The target was a TetR/AcrR family transcriptional regulator from Micrococcales: MRDDGARTRANIRDAAHVEFAAYGLAGARVDRIAKAAGANVQRIYAYYSDKAGLFRACVLDAVANLDAAIGDDADDLVTLAGRMFDHISRDPHNPRILTWARLEIEDDLRELISTSGTDPLRRVREIAAAGGIDPRWTPEDVFVVLISLCAPEDAVSVPARTGDPARARRRDLVLHLATQLRPSRAT

The starting design was a 66-residue minibinder: SPEVEEAQRLAQAARDAIADPAKTWFQKEYALDEAIDAYLEYGEGSSEPPWLEIYATLEELKRELN

Modelled complex:
Amino acid sequence: MRDDGARTRANIRDAAHVEFAAYGLAGARVDRIAKAAGANVQRIYAYYSDKAGLFRACVLDAVANLDAAIGDDADDLVTLAGRMFDHISRDPHNPRILTWARLEIEDDLRELISTSGTDPLRRVREIAAAGGIDPRWTPEDVFVVLISLCAPEDAVSVPARTGDPARARRRDLVLHLATQLRPSRAT
Amino acid sequence: SPEVEEAQRLAQAARDAIADPAKTWFQKEYALDEAIDAYLEYGEGSSEPPWLEIYATLEELKRELN
Repeated sequence: MRDDGARTRANIRDAAHVEFAAYGLAGARVDRIAKAAGANVQRIYAYYSDKAGLFRACVLDAVANLDAAIGDDADDLVTLAGRMFDHISRDPHNPRILTWARLEIEDDLRELISTSGTDPLRRVREIAAAGGIDPRWTPEDVFVVLISLCAPEDAVSVPARTGDPARARRRDLVLHLATQLRPSRAT
Repeated sequence: SPEVEEAQRLAQAARDAIADPAKTWFQKEYALDEAIDAYLEYGEGSSEPPWLEIYATLEELKRELN
């Protein structure tokens, strides 16, 4: 029975992820989430209290998914940028949810992430401490630049080209730009 | 009853996890969800005092976690 509960929670979370990515917190409907998950609305509220609570859980999922994709063993900015690019390219739901959170819960978002036990800047800070970032820049600014470079092509209202060659060219460009954030070898 | 005792144990474990600064939000959520699942399986709709107390505890913990 409790194993069935875990499956129900996973179905709810997956359905919520899709709904919030498409509509944000304000536009999402718990009844659509319930239908897509094969659950009733009362079951959703047993776990999450309200729609905002479910949204916050999905935001934390998105942060944790990015952190896991970067991993503990990205030793330099180029490796980190490649993993970040590949994660965002593979599943745009995570970056869409984070975009909605930035727009809709900005005042609460920093506290939500800081109290979660997940630090999205952790690996960039570790690379900086090891001397892997040009000392003119902060790890915070580098993270913002890298995640902006990895934004999906459709974020700029240009018809998206799909396919491996266009994605590979964009990836190469992102990695090239990431090399520019490392220390100059001219000392 | 064994069901009440199990749900009480899970609710206490959730309270301990939420109070523990070394636990991540996901670890706290997991402990709370285990307790909620036990309540939904055995105690949902009950008017007996142990189940009413468990329900009140779980609602408090959800509010603290959210």

The site on the target was mostly helical. It included the positively charged R9, R13 and R43, a stretch from Y45 to S49 containing three tyrosines, and a largely nonpolar patch around A57, L60 and A64, near S116. The binder faced it mainly with its second helix.

All structures and outcomes here came from computation, and no affinity was measured. Each round made two substitutions in the incumbent, the best design up to that point, and compared the variant with it.

Round 1 combined L10->F in the first helix with E29->N in the second. L10 had grazed the target's R2, and E29 had formed a salt bridge with its R13. The variant scored below the starting design. F10 rested against R2, but N29 only brushed R13. Although new salt bridges appeared elsewhere, losing this charge pair was a plausible cause.

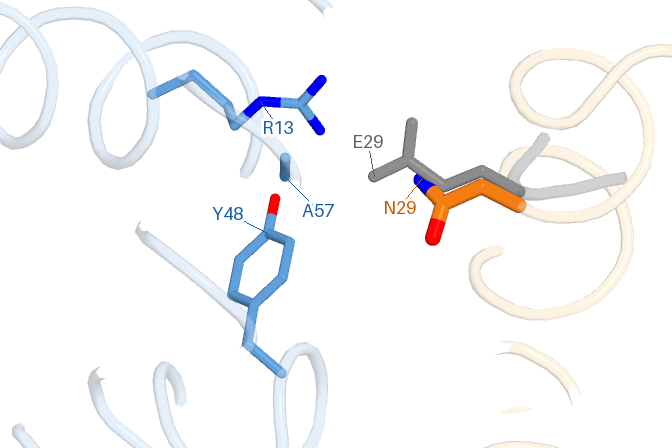
E29->N near the target's R13, Y48 and A57, with the old side chain gray, the new one orange and target residues blue. In every panel, a dashed line is a polar contact in that particular model; the text goes by what most predictions agree on, which may be fewer bonds.

Round 2 made F26->L and E44->G. F26, in the second helix, had lain against the target's L60 and A64, while the loop residue E44 had no lasting contact. The modelled interaction got much weaker. L26 reached L60 but not A64, and G44 made no steady contact. Leucine may have covered too little of the nonpolar patch, though glycine could also have loosened the loop.

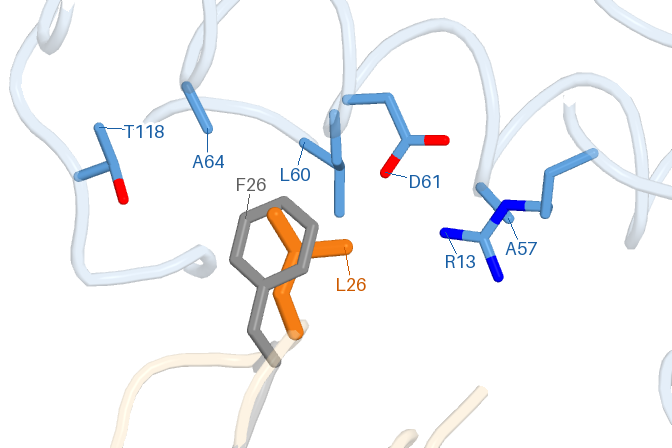
F26->L beside the target's L60, D61 and A64.

Round 3 paired F26->I, at the same patch, with K62->E in the third helix. K62 had touched the target's A46 and hydrogen-bonded to the backbone of Y45 and A46. This variant ranked far lower. It could not be placed reliably on the target, so its contacts were unknown. Glutamate cannot donate hydrogen bonds to backbone carbonyls as lysine can, and isoleucine lacks a broad ring; either could have mattered.

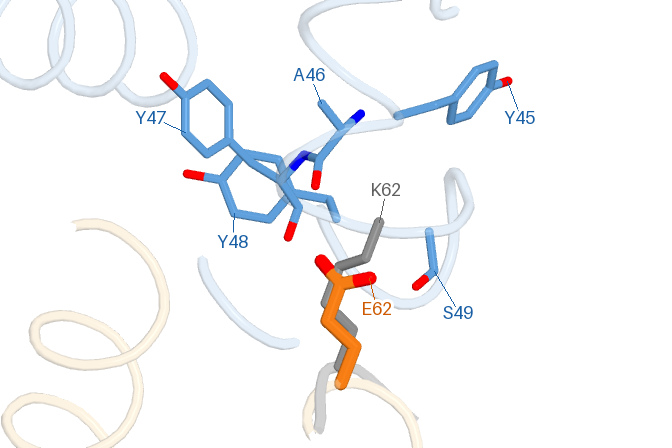
K62->E near the target's Y45 to S49, with the variant laid onto the earlier design's pose.

In round 4 the substitutions were L10->E and W25->Y. L10 had only skimmed the target's R2, whereas W25, in the second helix, had nestled against its A57, L60 and S116 and shared a backbone hydrogen bond with S116. The pair was predicted to diminish binding sharply. No dependable binding arrangement emerged. Tyrosine, smaller and tipped with a hydroxyl, may have been a poor replacement for tryptophan.

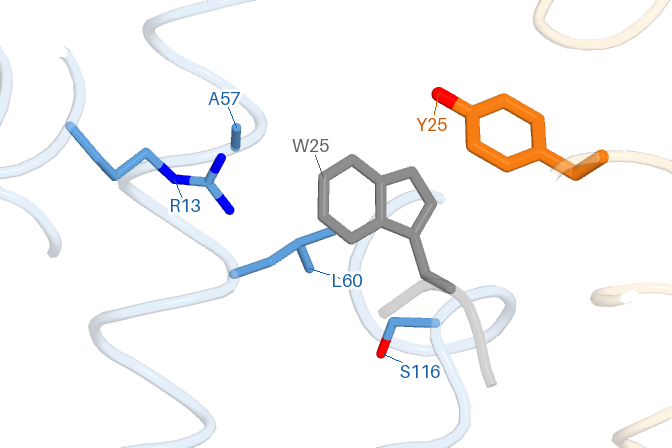
W25->Y near the target's A57, L60 and S116, with the variant laid onto the earlier design's pose.

Round 5 introduced Y30->E in the second helix and Y55->K in the third. Neither tyrosine had been in steady contact with the target. The variant scored above the starting design and became the incumbent, carrying both substitutions forward. E30 formed a salt bridge with the target's R9, while K55 stayed out of contact. The added charge pair was the likelier explanation, although neither change was tested alone.

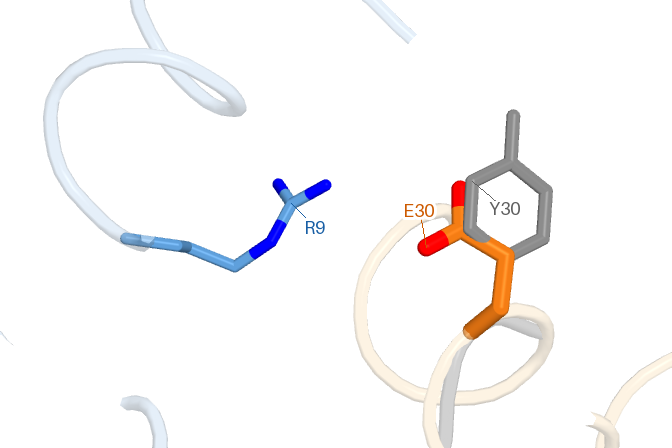
Y30->E beside the target's R9.

Round 6 changed neighbors in the second helix, D33->E and E34->M. D33 had leaned on the target's R9 and formed a salt bridge with it; E34 had no regular partner. The result ranked far below the incumbent. Yet E33 bridged to both R9 and R13, touched Y47 and hydrogen-bonded to Y48, while M34 grazed R2. The binder's L40 and K62 lost contact with the target's Y47, but the contacts did not readily explain so large a drop.

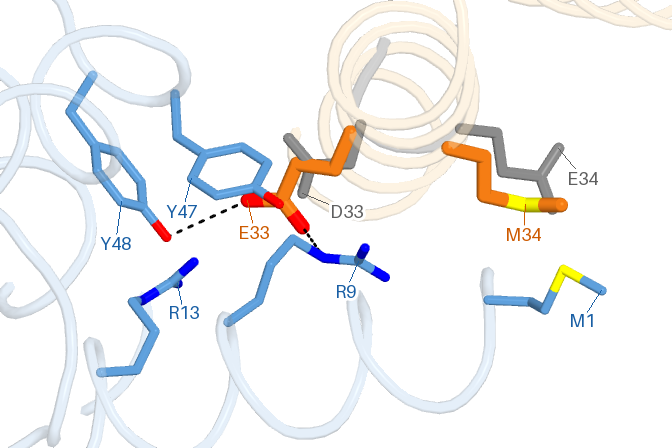
D33->E and E34->M near the target's R9, R13, Y47 and Y48.

Round 7 made W25->H and F26->M. W25 had covered the target's A57, L60 and S116, and in this incumbent F26 met L60, D61 and A64. Predicted binding was greatly diminished. H25 kept L60, S116 and the backbone hydrogen bond but lost A57, and M26 had no steady contact. A smaller ring and a flexible chain probably left the patch poorly covered.

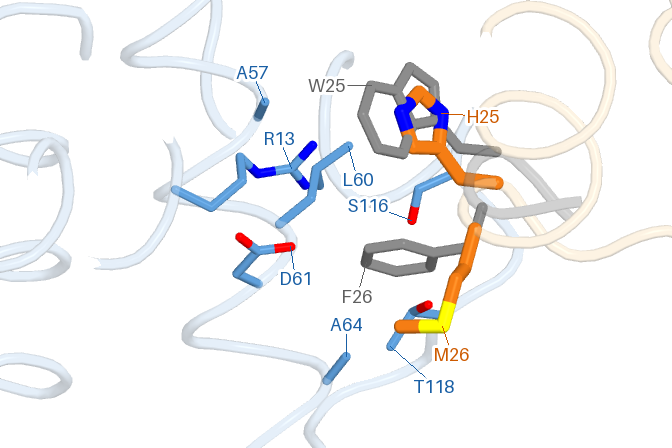
W25->H and F26->M near the target's A57, L60, A64 and S116.

Round 8 brought F26->E and E30->N, replacing the ring against the target's L60, D61 and A64 and an acid paired with its R9. The variant scored far below the incumbent. Neither new residue held a contact. Glutamate was probably ill suited to a nonpolar patch bordered by the acidic D61, and neutral asparagine could not form the salt bridge.

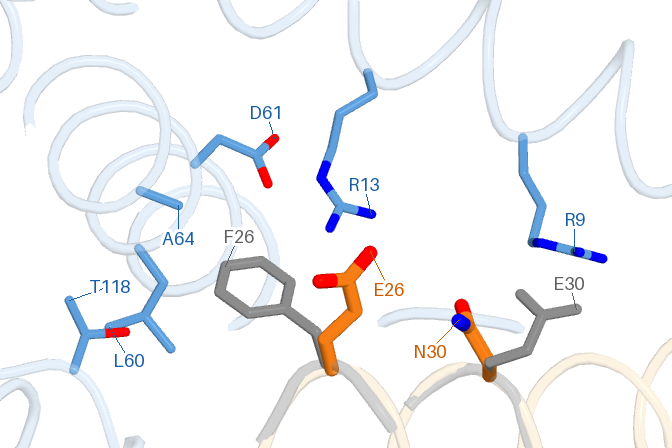
F26->E and E30->N near the target's R9, L60, D61 and A64.

Round 9 tried W25->P and E29->R. W25 had sat against the target's A57, L60 and S116, and E29 had paired with its R13. The modelled interaction became far weaker. P25 retained only S116, without the hydrogen bond, and the binder's F26 came away from its patch too. R29 reached the target's Y48 and the backbone of Y47, but lay close to the like-charged R13. Lost nonpolar contact and repulsion probably both contributed.

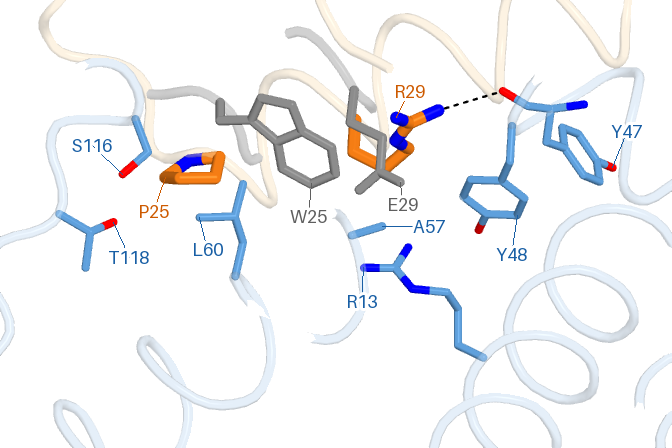
W25->P and E29->R near the target's R13, Y48, L60 and S116.

Round 10 combined E6->L in the first helix with T24->E in a loop. E6, paired with the target's R2 at the start, no longer had a steady contact, and T24 lightly touched its S116 and G117. The variant ranked much lower. Its position on the target was uncertain, and such slight contacts did not explain why. Threonine often caps the start of a helix, so replacing it may have unsettled the binder's W25 and F26.

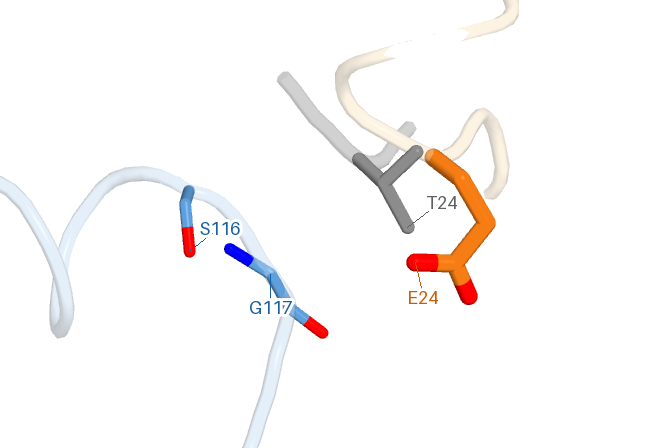
T24->E beside the target's S116 and G117.

Round 11 made E41->L in the second helix and R63->K in the third. E41 had a salt bridge with the target's R2 in this incumbent, and R63 just reached its S49. The variant scored about level with the incumbent, which was retained. L41 lay against the target's M1, and K63 still grazed S49. The salt bridge near the target's N-terminus appeared dispensable, or was offset by the new contact.

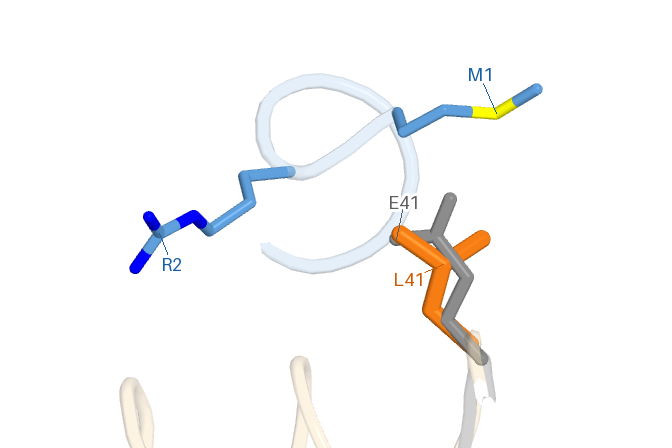
E41->L beside the target's M1 and R2.

Round 12 paired D33->F with N66->Q at the binder's C-terminus. D33 had a salt bridge with the target's R9, and N66 a hydrogen bond to its S49. The pair was predicted to boost binding, and both substitutions passed into the new incumbent. F33 lay against R9, Y47 and Y48, while Q66 touched Y48 and hydrogen-bonded to the backbone of Y47 and S49. An aromatic ring can nestle among arginine and tyrosine side chains, and glutamine reaches farther than asparagine. Either or both could have produced the gain.

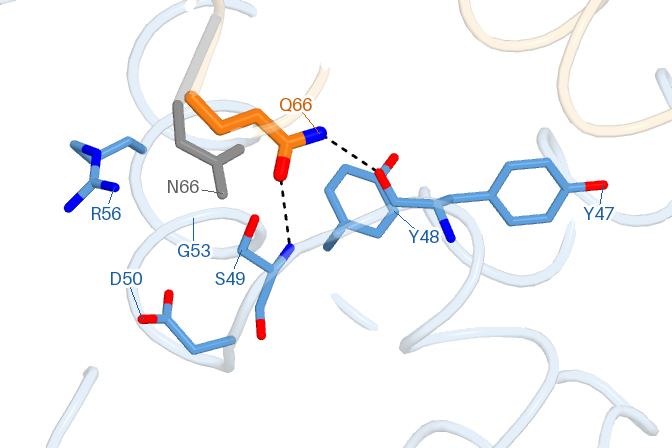
N66->Q near the target's Y47, Y48 and S49.

Round 13 introduced W25->E and I36->T. W25 had contacted the target's A57, L60 and S116, and I36, farther along the second helix, its A46 and Y47. The variant fell far below the incumbent in score. T36 kept both partners, but E25 only brushed S116, and the binder's F26 again left its patch. As in round 9, this suggested that the tryptophan helped seat its neighbor.

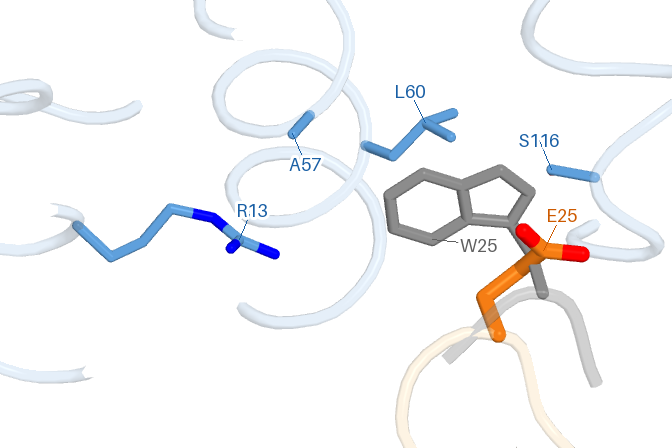
W25->E near the target's A57, L60 and S116.

In round 14, E29->R accompanied L40->V. E29 had paired with the target's R13, and L40, late in the second helix, had rested on its R43 and A46. The modelled interaction got weaker. R29 found a salt bridge with the target's D61 but sat near R13, and the shorter V40 lost A46. The new bridge apparently did not make up for these changes.

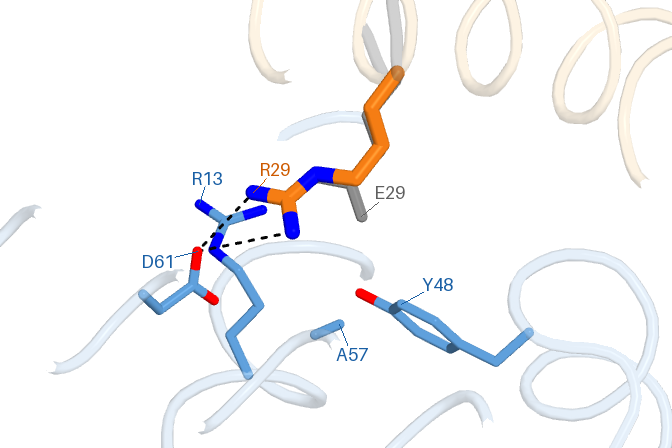
E29->R near the target's R13 and D61.

Round 15 made F33->R and E34->I. F33 had lain among the target's R9, Y47 and Y48, and E34 had skimmed R9. The variant ranked far lower than the incumbent. R33 touched A6, R9 and Y47 but lost Y48, and I34 had no lasting contact. Putting a positive charge next to R9 while removing a nearby acid was probably unfavorable.

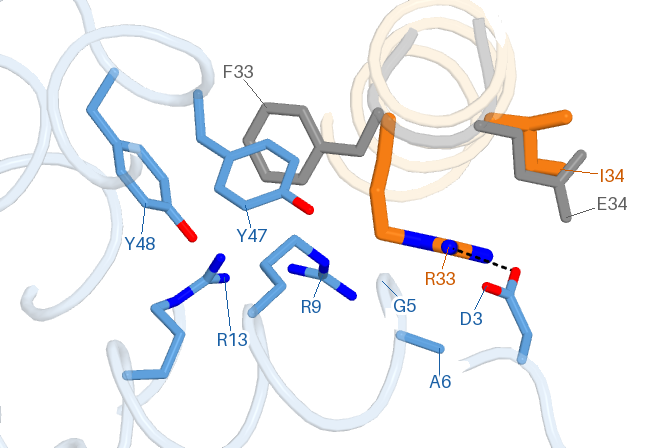
F33->R and E34->I near the target's A6, R9, Y47 and Y48.

Round 16 used F33->K and E34->K, replacing the same ring by the target's R9, Y47 and Y48 and the same acid near R9. These were predicted to diminish binding greatly. K33 kept all three partners and added a hydrogen bond to the backbone of Y47, while K34 made no steady contact. The contacts alone did not account for the loss, but added positive charge facing an arginine-rich surface could have.

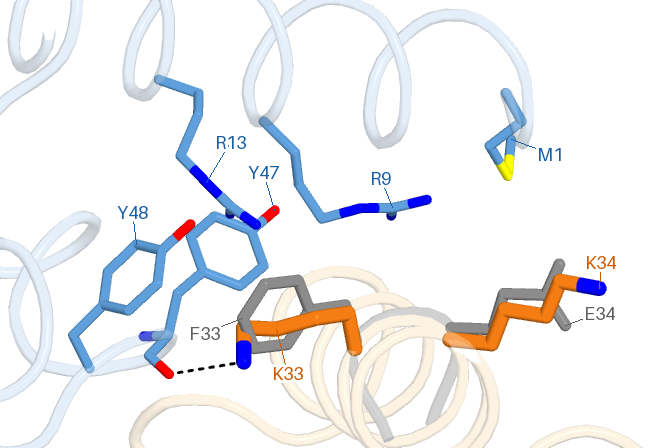
F33->K and E34->K near the target's R9, Y47 and Y48.

Round 17 combined E29->R with R63->K. The old residues had supplied the salt bridge to the target's R13 and a glancing contact with its S49. The variant scored below the incumbent. R29 again paired with the target's D61 while close to R13, and K63 had no regular contact. Since R63->K had been part of an essentially unchanged result in round 11, the charge reversal was the likelier cause.

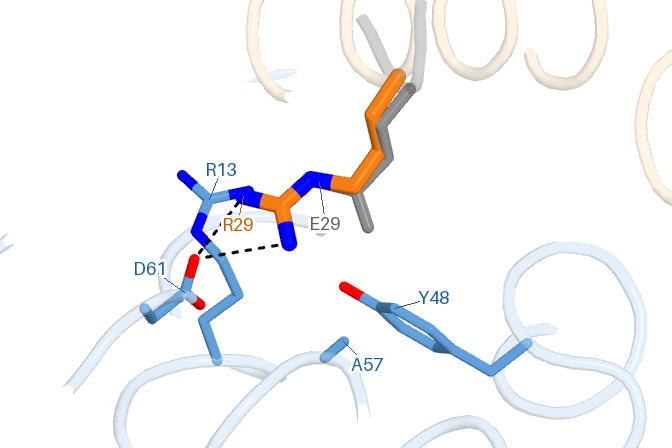
E29->R near the target's R13, Y48 and D61.

Round 18 made E30->V and Q66->N. E30 had paired with the target's R9, and Q66 had touched its Y48 and hydrogen-bonded to the backbone of Y47 and S49. The variant ranked lower. V30 made no steady contact, and N66 merely brushed S49, G53 and R56. The lost salt bridge and the lost hydrogen bonds were both plausible causes.

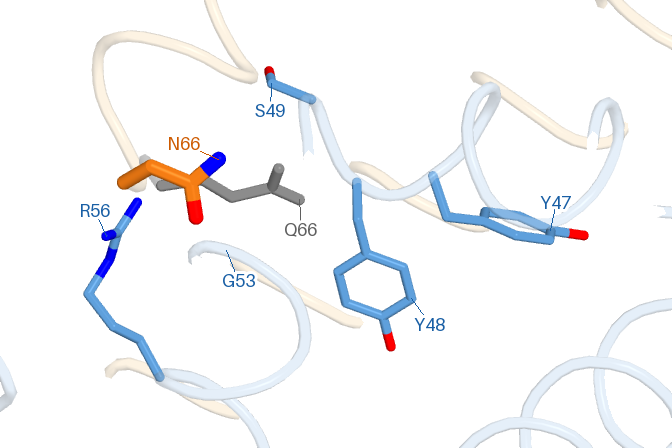
Q66->N near the target's Y47, Y48, S49 and R56.

The best design overall was that of round 12, which carried Y30->E, D33->F, Y55->K and N66->Q. It ranked far higher than the start, and its interface was predicted with confidence.

Its sequence was: SPEVEEAQRLAQAARDAIADPAKTWFQKEEALFEAIDAYLEYGEGSSEPPWLEIKATLEELKRELQ

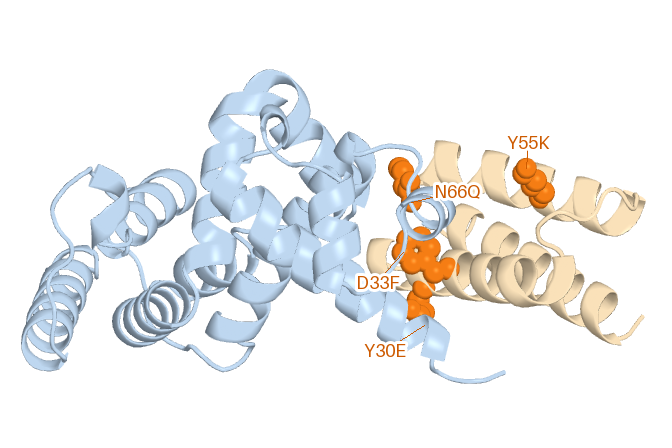
The final complex, with the target pale blue, the binder pale orange and the side chains that differ from the start as orange spheres.

Substitutions always came in pairs, so the preference at any one position remained an inference. The predictions favored an interface carried by the binder's second helix, with large aromatics, W25 and F26, over the target's patch around A57, L60 and A64. They favored acids at binder positions 29 and 30, facing the target's R13 and R9, and phenylalanine at 33, against R9, Y47 and Y48. The binder's D37, never varied, also paired with R9. Nonpolar I36 and L40 covered the target's surface around R43, A46 and Y47, while the binder's K62 and Q66 offered hydrogen bonds to the target's backbone between Y45 and S49.

The predictions disfavored smaller or polar replacements at binder positions 25 and 26, positive charges facing the target's R9 and R13, and removal of the acids at 29 and 30. They also argued against adding polar contacts for their own sake, since the variant with glutamate at 33 gained them and still ranked far lower.